The target was an RNA-binding protein from a Nitrososphaeria archaeon.

Target sequence: MRGSSVRARAICYATESEERVARAVGNVLGVDVSRRARWFRTTGIFGEPLSVLEVELTGEEAAAAAERLLSLLREEELEERTERSGEGEVIHLRFDKQAAFQGKLVLGERDAIKVELRRVRT

Starting binder sequence: MSSEEAALALILESLESGLRNPKAREAQYQGKTESGEVDPPRDPDKPPAPVPTDEQVRAMIEAIRRALA

Backbone model:
């Protein structure tokens, strides 16, 4: 059995709700992240609150999330986003945070929910 | 990379993107999409933030790069 994990990160800006950002991330992962999220809290350019949500899934939840997310992409799109190493591979996905809050999984680059699908070679 | 380092790297990417797209930066700090619609994760009870200048953004980028080095 290969070790696998799914890790997601998103910024919550001072104008945004942490609950709503967590909901957007949960929509991407297909799970409720409200009690699982870890928050890195810091300050922005003007000293305003700035935080980053991180969620990591392992086991069956990670496998289910990965299968769902991978099904959204064509082979060439996946290959473009795959980083390979001696330990295995990481697929890097970026979903539009605003669309994700509305339940739509749309690839995007700016202010995205960044997802890493990691598979460890054993 | 630690979780803290990964969080800082994500913030750095956002700042760098804002230098390349000033309109997107303005929308971000105002809590809006680039089309001017309210950003769905926006908390309606929070005021818009001031929009930083290019110089202010570059200064923060440098500080974060130094922290990640």
């Amino acid at each position: 059995m290969r070790g696998s994990s799914v890790r997601a990160r998103a910024i919550c800006y001072a104008t945004e709700s942490e609950e709503r950002v967590a909901r957007a991330v949960g929509n991407v992962l297909g799970v409720d992240v409200s009690r699982r999220a870890r928050w890195f809290r810091t300050t922005g350019i003007f000293g305003e609150p700035l935080s980053v949500l991180e969620v990591e899934l392992t086991g069956e939840e990670a496998a289910a999330a990965a299968e769902r997310l991978l099904s959204l992409l064509r082979e060439e799109e996946l290959e473009e986003r795959t980083e390979r190493s001696g330990e295995g591979e990481v697929i890097h996905l970026r979903f539009d945070k605003q669309a994700a809050f509305q339940g739509k999984l749309v690839l995007g680059e700016r202010d995205a929910i960044k997802v890493e699908l990691r598979r460890v070679r054993t | 990379m630690s979780s803290e380092e990964a969080a800082l790297a994500l913030i750095l990417e956002s700042l760098e993107s804002g230098l390349r797209n000033p309109k997107a930066r303005e929308a971000q700090y105002q809590g809006k999409t680039e089309s001017g619609e309210v950003d769905p994760p926006r908390d309606p009870d929070k005021p818009p933030a001031p929009v930083p200048t290019d110089e202010q953004v570059r200064a923060m980028i440098e500080a974060i790069r130094r922290a990640l080095a």

All structures and outcomes below were computed rather than measured, and real binding may differ.

## Round 1: Ala49Leu

The model indicated that Ala49Leu, in a binder loop, strengthened the interface. Alanine had only grazed target Thr15, whereas the longer leucine packed against target Glu48, plausibly filling space that a methyl group could not reach. Other contacts shifted too, with binder Tyr29 settling against target Phe46, so the gain may not have been purely local. The mutation was carried forward.

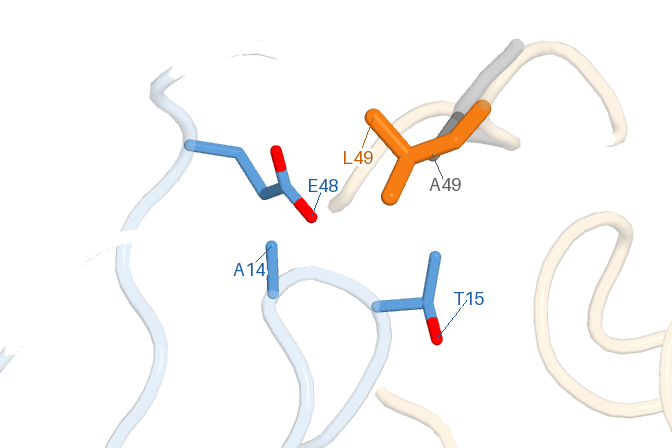
Ala49Leu near target Ala14, Thr15 and Glu48, with the old side chain in gray, the new one in orange and target residues in blue. Each close-up shows one of several predicted models, with close polar atoms joined by dashes; the text follows the consensus of the predictions, so the two can differ.

## Round 2: Ile11Glu

Predicted binding stayed level with Ile11Glu, in the binder's first helix. Isoleucine had packed against the target's own Ile11, Leu50 and Val52, and glutamate retained only Leu50. A charge would normally suit this nonpolar patch poorly, but new packing between binder Leu15 and target Ile45 may have compensated. Isoleucine was kept.

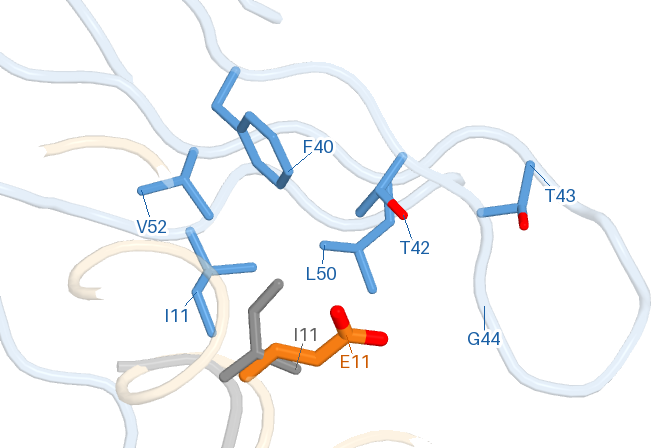
Ile11Glu among target residues including Ile11, Phe40, Leu50 and Val52.

## Round 3: Leu49Thr

Versus the running best, Leu49Thr was predicted to bind about equally well. Threonine packed against target Glu48 as leucine had, suggesting that a smaller, partly polar side chain could serve here. Leucine remained.

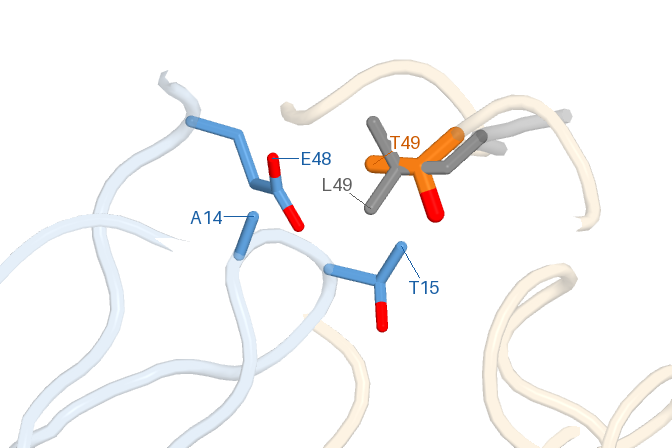
Leu49Thr beside target Ala14, Thr15 and Glu48.

## Round 4: Ala6Gly

The Ala6Gly variant was expected to keep the affinity of the running best. Alanine, in the first helix, had rested against target Arg9, which glycine hardly reached. That methyl contact apparently contributed little, and the mutation was not adopted.

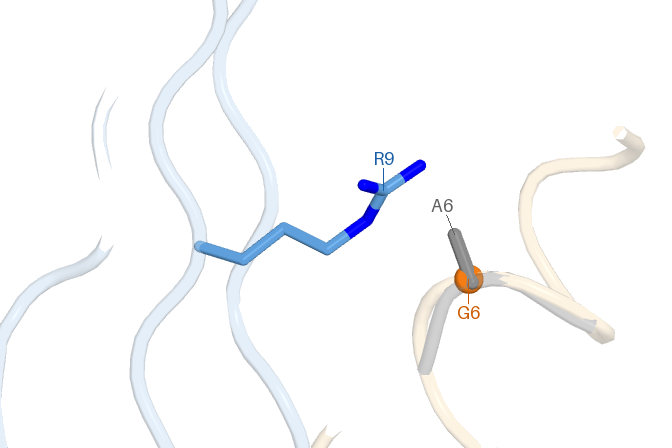
Ala6Gly beside target Arg9.

## Round 5: Leu8Ala

With Leu8Ala, the modelled association seemed to hold. Shortening this first-helix side chain removed its packing against target Phe40 and left it without a lasting target contact. Binder Glu4 and Ala7 also lay against that ring, which may have made leucine dispensable. The running best was unchanged.

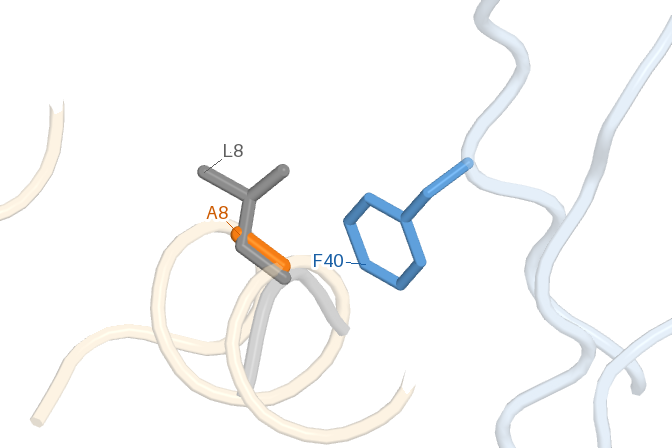
Leu8Ala beside target Phe40.

## Round 6: Gln28Arg

According to the model, Gln28Arg left the interface about as strong as before. Glutamine, in the binder's second helix, had packed against target Tyr13. Arginine preserved that packing and added hydrogen bonds to Tyr13 and, through the backbone, with target Thr15. These brought no evident advantage, and glutamine stayed.

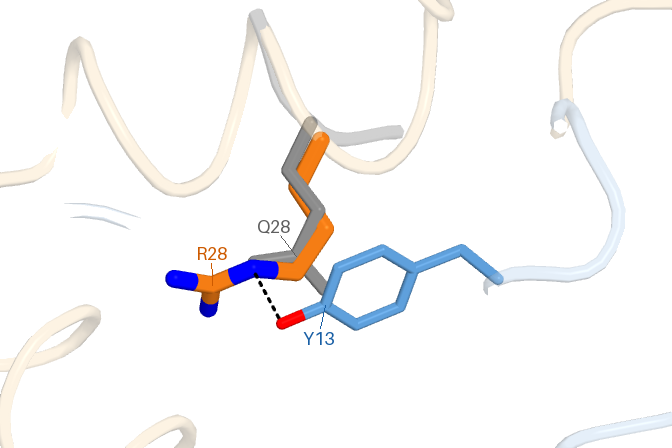
Gln28Arg beside target Tyr13.

## Round 7: Asn21Thr

Computed binding held steady with Asn21Thr. This loop asparagine had only brushed target Arg110, and threonine made no persistent contact, so there was probably little to lose. The mutation was set aside.

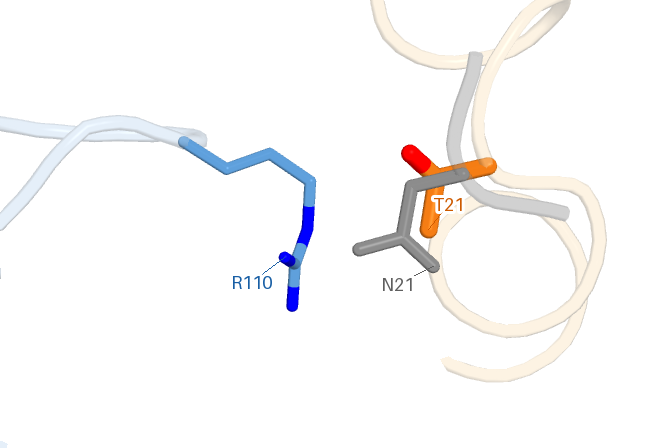
Asn21Thr near target Arg110.

## Round 8: Leu49Tyr

Compared with the running best, Leu49Tyr was predicted to be the weaker binder. Tyrosine retained the packing against target Glu48 and also reached target Ala14, so lost contacts did not explain the decline. Since leucine and threonine both fitted, the large, rigid ring may have been awkward to accommodate between the loop and the target. Leucine was retained.

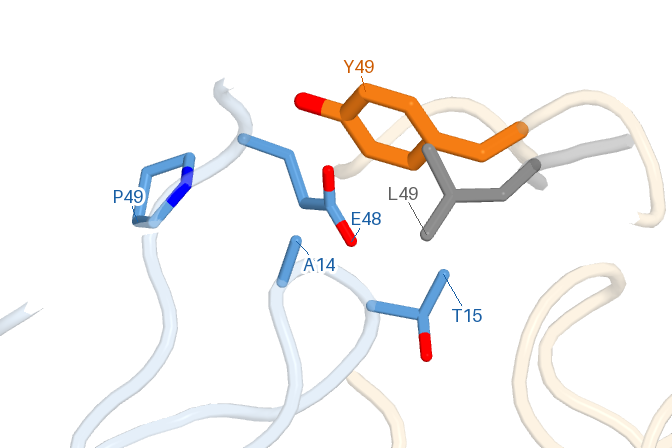
Leu49Tyr among target Ala14, Thr15, Glu48 and Pro49.

## Round 9: Pro52Val

The Pro52Val variant was predicted to match the affinity of the running best. Proline, in the loop before the third helix, had packed against target Ile45 and Phe46, while valine met only Phe46. A compact nonpolar group beside that ring appeared sufficient, although contacts also rearranged around binder Pro40 and Pro41. Proline stayed.

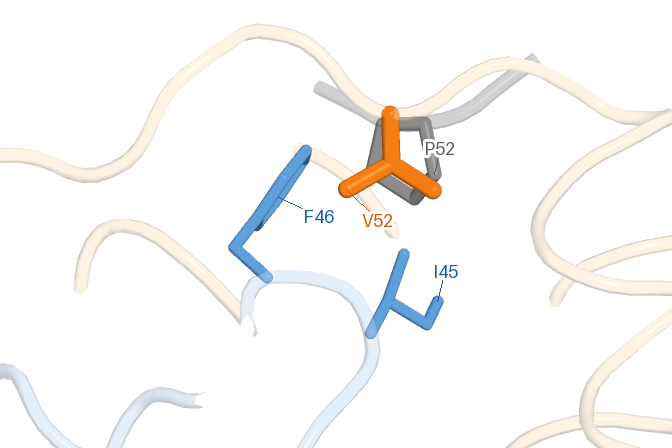
Pro52Val beside target Ile45 and Phe46.

## Round 10: Leu10Asp

With Leu10Asp, the modelled association seemed to improve. Leucine, in the first helix, had packed against target Arg9, Ala10, Ile11 and Lys114. Aspartate still packed against Ile11 and Lys114, and formed salt bridges with Arg9 and Lys114. Placing a carboxylate between these positive side chains plausibly contributed to the gain. The variant became the running best.

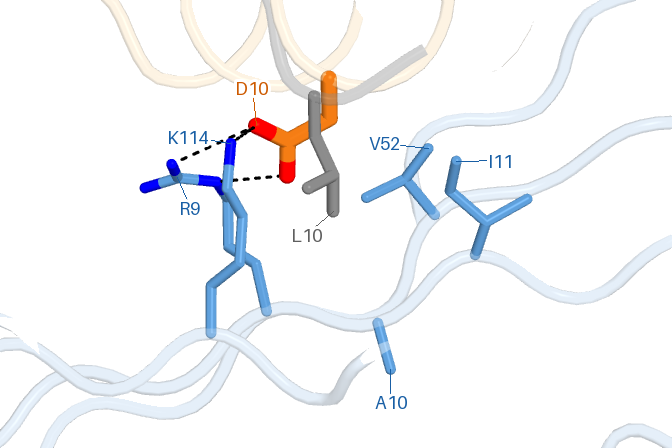
Leu10Asp among target residues including Arg9, Ile11 and Lys114.

## Round 11: Tyr29Leu

The model indicated that Tyr29Leu, in the second helix, weakened the interface. Tyrosine had packed against target Phe46, whereas leucine lost that contact and only skimmed target Thr15. Loss of the aromatic pairing was a plausible cause, though the same contact had disappeared without penalty in round 3, so tyrosine may also have supported the binder's own shape. It was kept.

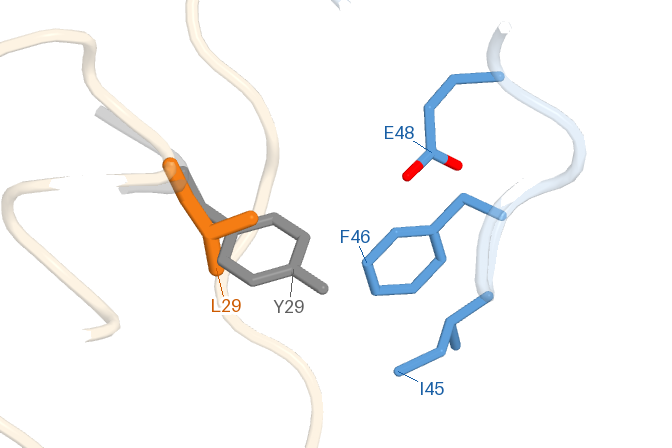
Tyr29Leu near target Ile45, Phe46 and Glu48.

## Round 12: Pro41Leu

Predicted binding rose sharply with Pro41Leu. Proline, in the binder's long loop, had packed against target Glu16, Lys97 and Phe101 and shared a backbone-to-backbone hydrogen bond with target Ser17. Leucine preserved all of these and also reached target Arg20 and Gln98, while neighbouring loop contacts rearranged. The gain could have come from fuller packing or from freeing the backbone of proline's ring, and this round could not separate the two. The mutation was carried forward.

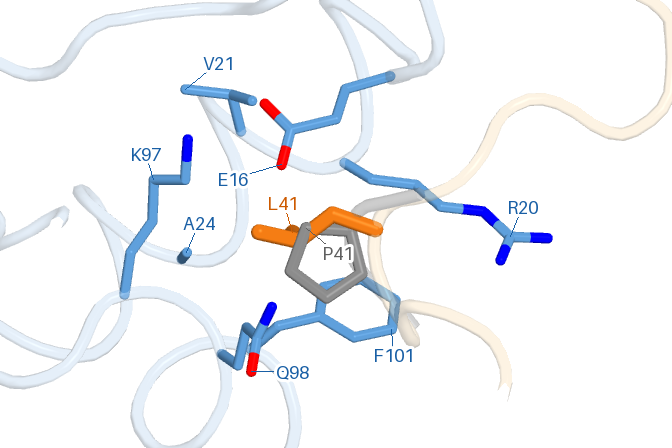
Pro41Leu among target residues including Glu16, Arg20, Lys97, Gln98 and Phe101.

## Round 13: Asp10Phe

Versus the running best, Asp10Phe was predicted to be an equally good binder. Phenylalanine gave up the salt bridges and packed against target Arg9, Ala10, Ile11 and Lys114, so negative charge was apparently not essential. An aromatic face can interact favorably with arginine and lysine, which might explain why it matched aspartate when leucine, touching the same residues, had not. Aspartate remained.

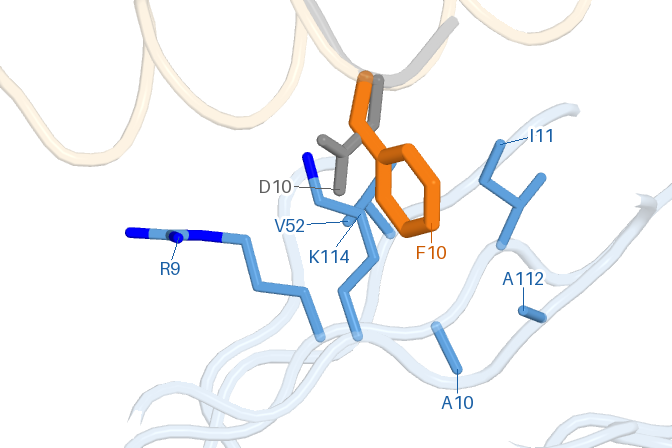
Asp10Phe among target residues including Arg9, Ala10, Ile11 and Lys114.

## Round 14: Leu8Tyr

The Leu8Tyr variant was expected to retain the affinity of the running best. Tyrosine packed against target Phe40 as leucine had, and pairing the aromatic rings offered no evident benefit. The mutation was not adopted.

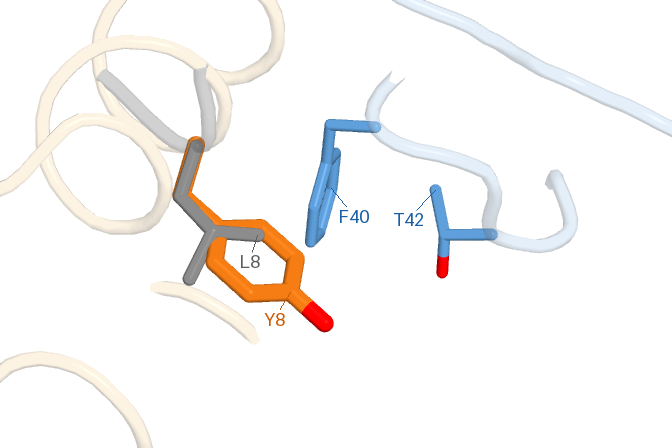
Leu8Tyr beside target Phe40 and Thr42.

## Round 15: Leu8Met

With Leu8Met, the computed association appeared unchanged. The flexible, nonpolar methionine took over leucine's contact with target Phe40, consistent with a position indifferent to side-chain shape. Leucine stayed.

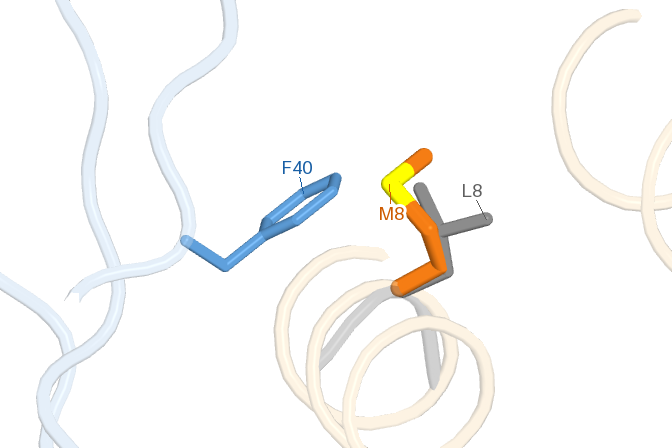
Leu8Met beside target Phe40.

## Round 16: Leu8Lys

In the model, Leu8Lys left the strength of the interface intact. The charged lysine made no stable contact with target Phe40 or any other target residue. Together with the alanine result, this suggested that binder position 8 contributed little. The running best stood.

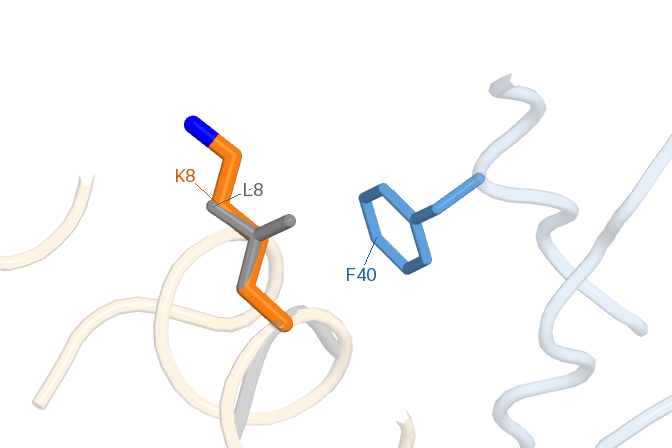
Leu8Lys near target Phe40.

## Round 17: Leu41Ser

Predicted binding stayed about the same with Leu41Ser. Serine lost leucine's packing against target Arg20, Lys97 and Phe101, but hydrogen-bonded to target Glu16 and Gln98 and kept the backbone bond with target Ser17. Because such a small polar residue matched leucine, the gain in round 12 may have owed more to removing proline than to adding bulk, although serine's hydrogen bonds could also have offset the lost packing. Leucine was kept.

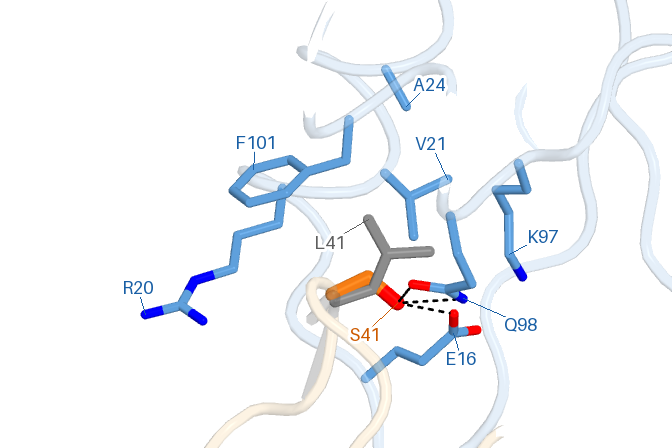
Leu41Ser among target residues including Glu16, Arg20, Lys97, Gln98 and Phe101.

## Round 18: Gln56Gly

Against the running best, Gln56Gly was predicted to bind comparably. Glutamine, in the third helix, had made only glancing contact with target Ile45 and Phe46, and glycine still grazed Ile45. The side chain appeared peripheral, and the mutation was not retained.

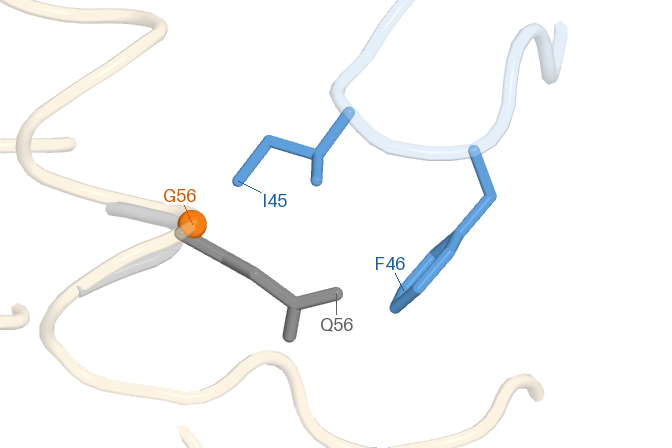
Gln56Gly near target Ile45 and Phe46.

## Round 19: Gln28Arg

The Gln28Arg variant, now made with Asp10 and Leu41 in the binder, was expected to keep the affinity of the running best. Arginine packed against target Tyr13 like glutamine, and this time formed salt bridges with target Glu16 and Asp111. The cost of desolvating and ordering a long charged side chain may have cancelled their benefit. Glutamine remained.

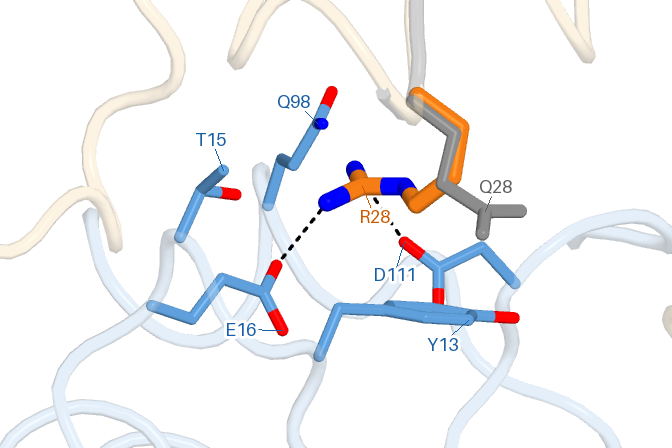
Gln28Arg among target residues including Tyr13, Glu16 and Asp111.

## The final design

The best design combined Ala49Leu, Leu10Asp and Pro41Leu. It was predicted to bind far better than the starting design, and its interface was modelled with confidence.

Final binder sequence: MSSEEAALADILESLESGLRNPKAREAQYQGKTESGEVDPLRDPDKPPLPVPTDEQVRAMIEAIRRALA

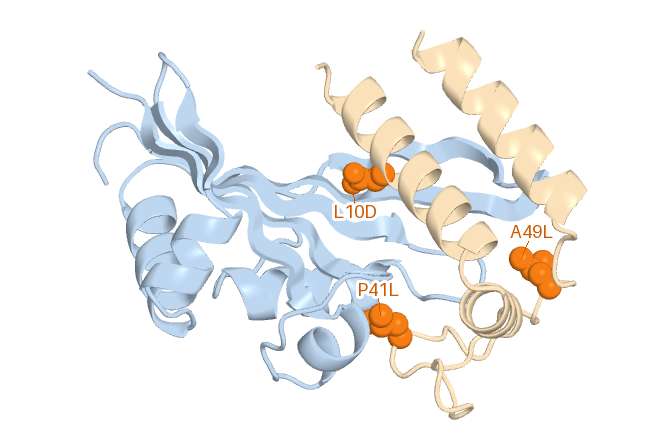
The whole final complex, with the target in pale blue, the binder in pale orange and the side chains that differ from the start as orange spheres.

## What the predictions favored

The largest predicted gain came at binder position 41, facing target Glu16, Arg20, Lys97, Gln98 and Phe101. The predictions favored leucine or serine there over proline, within a loop held by backbone hydrogen bonds to target Thr15, Ser17 and Arg20. At binder position 10, between target Arg9 and Lys114, they favored aspartate or phenylalanine, both able to engage positive groups, over leucine. Binder position 49 did best with a moderately sized side chain, leucine or threonine, against target Glu48, and position 29 preferred tyrosine to leucine beside target Phe46.

Binder positions 6, 8, 11, 21, 28, 52 and 56 tolerated the substitutions tried without gaining from them, even when new hydrogen bonds or salt bridges formed. Binder Glu13 paired with target Arg94 and Lys114, and binder Glu34 with target Arg110, but neither was mutated, so their importance remained untested. The choices to avoid, by these predictions, were proline at 41, leucine at 10 or 29, and either alanine or the bulky tyrosine at 49.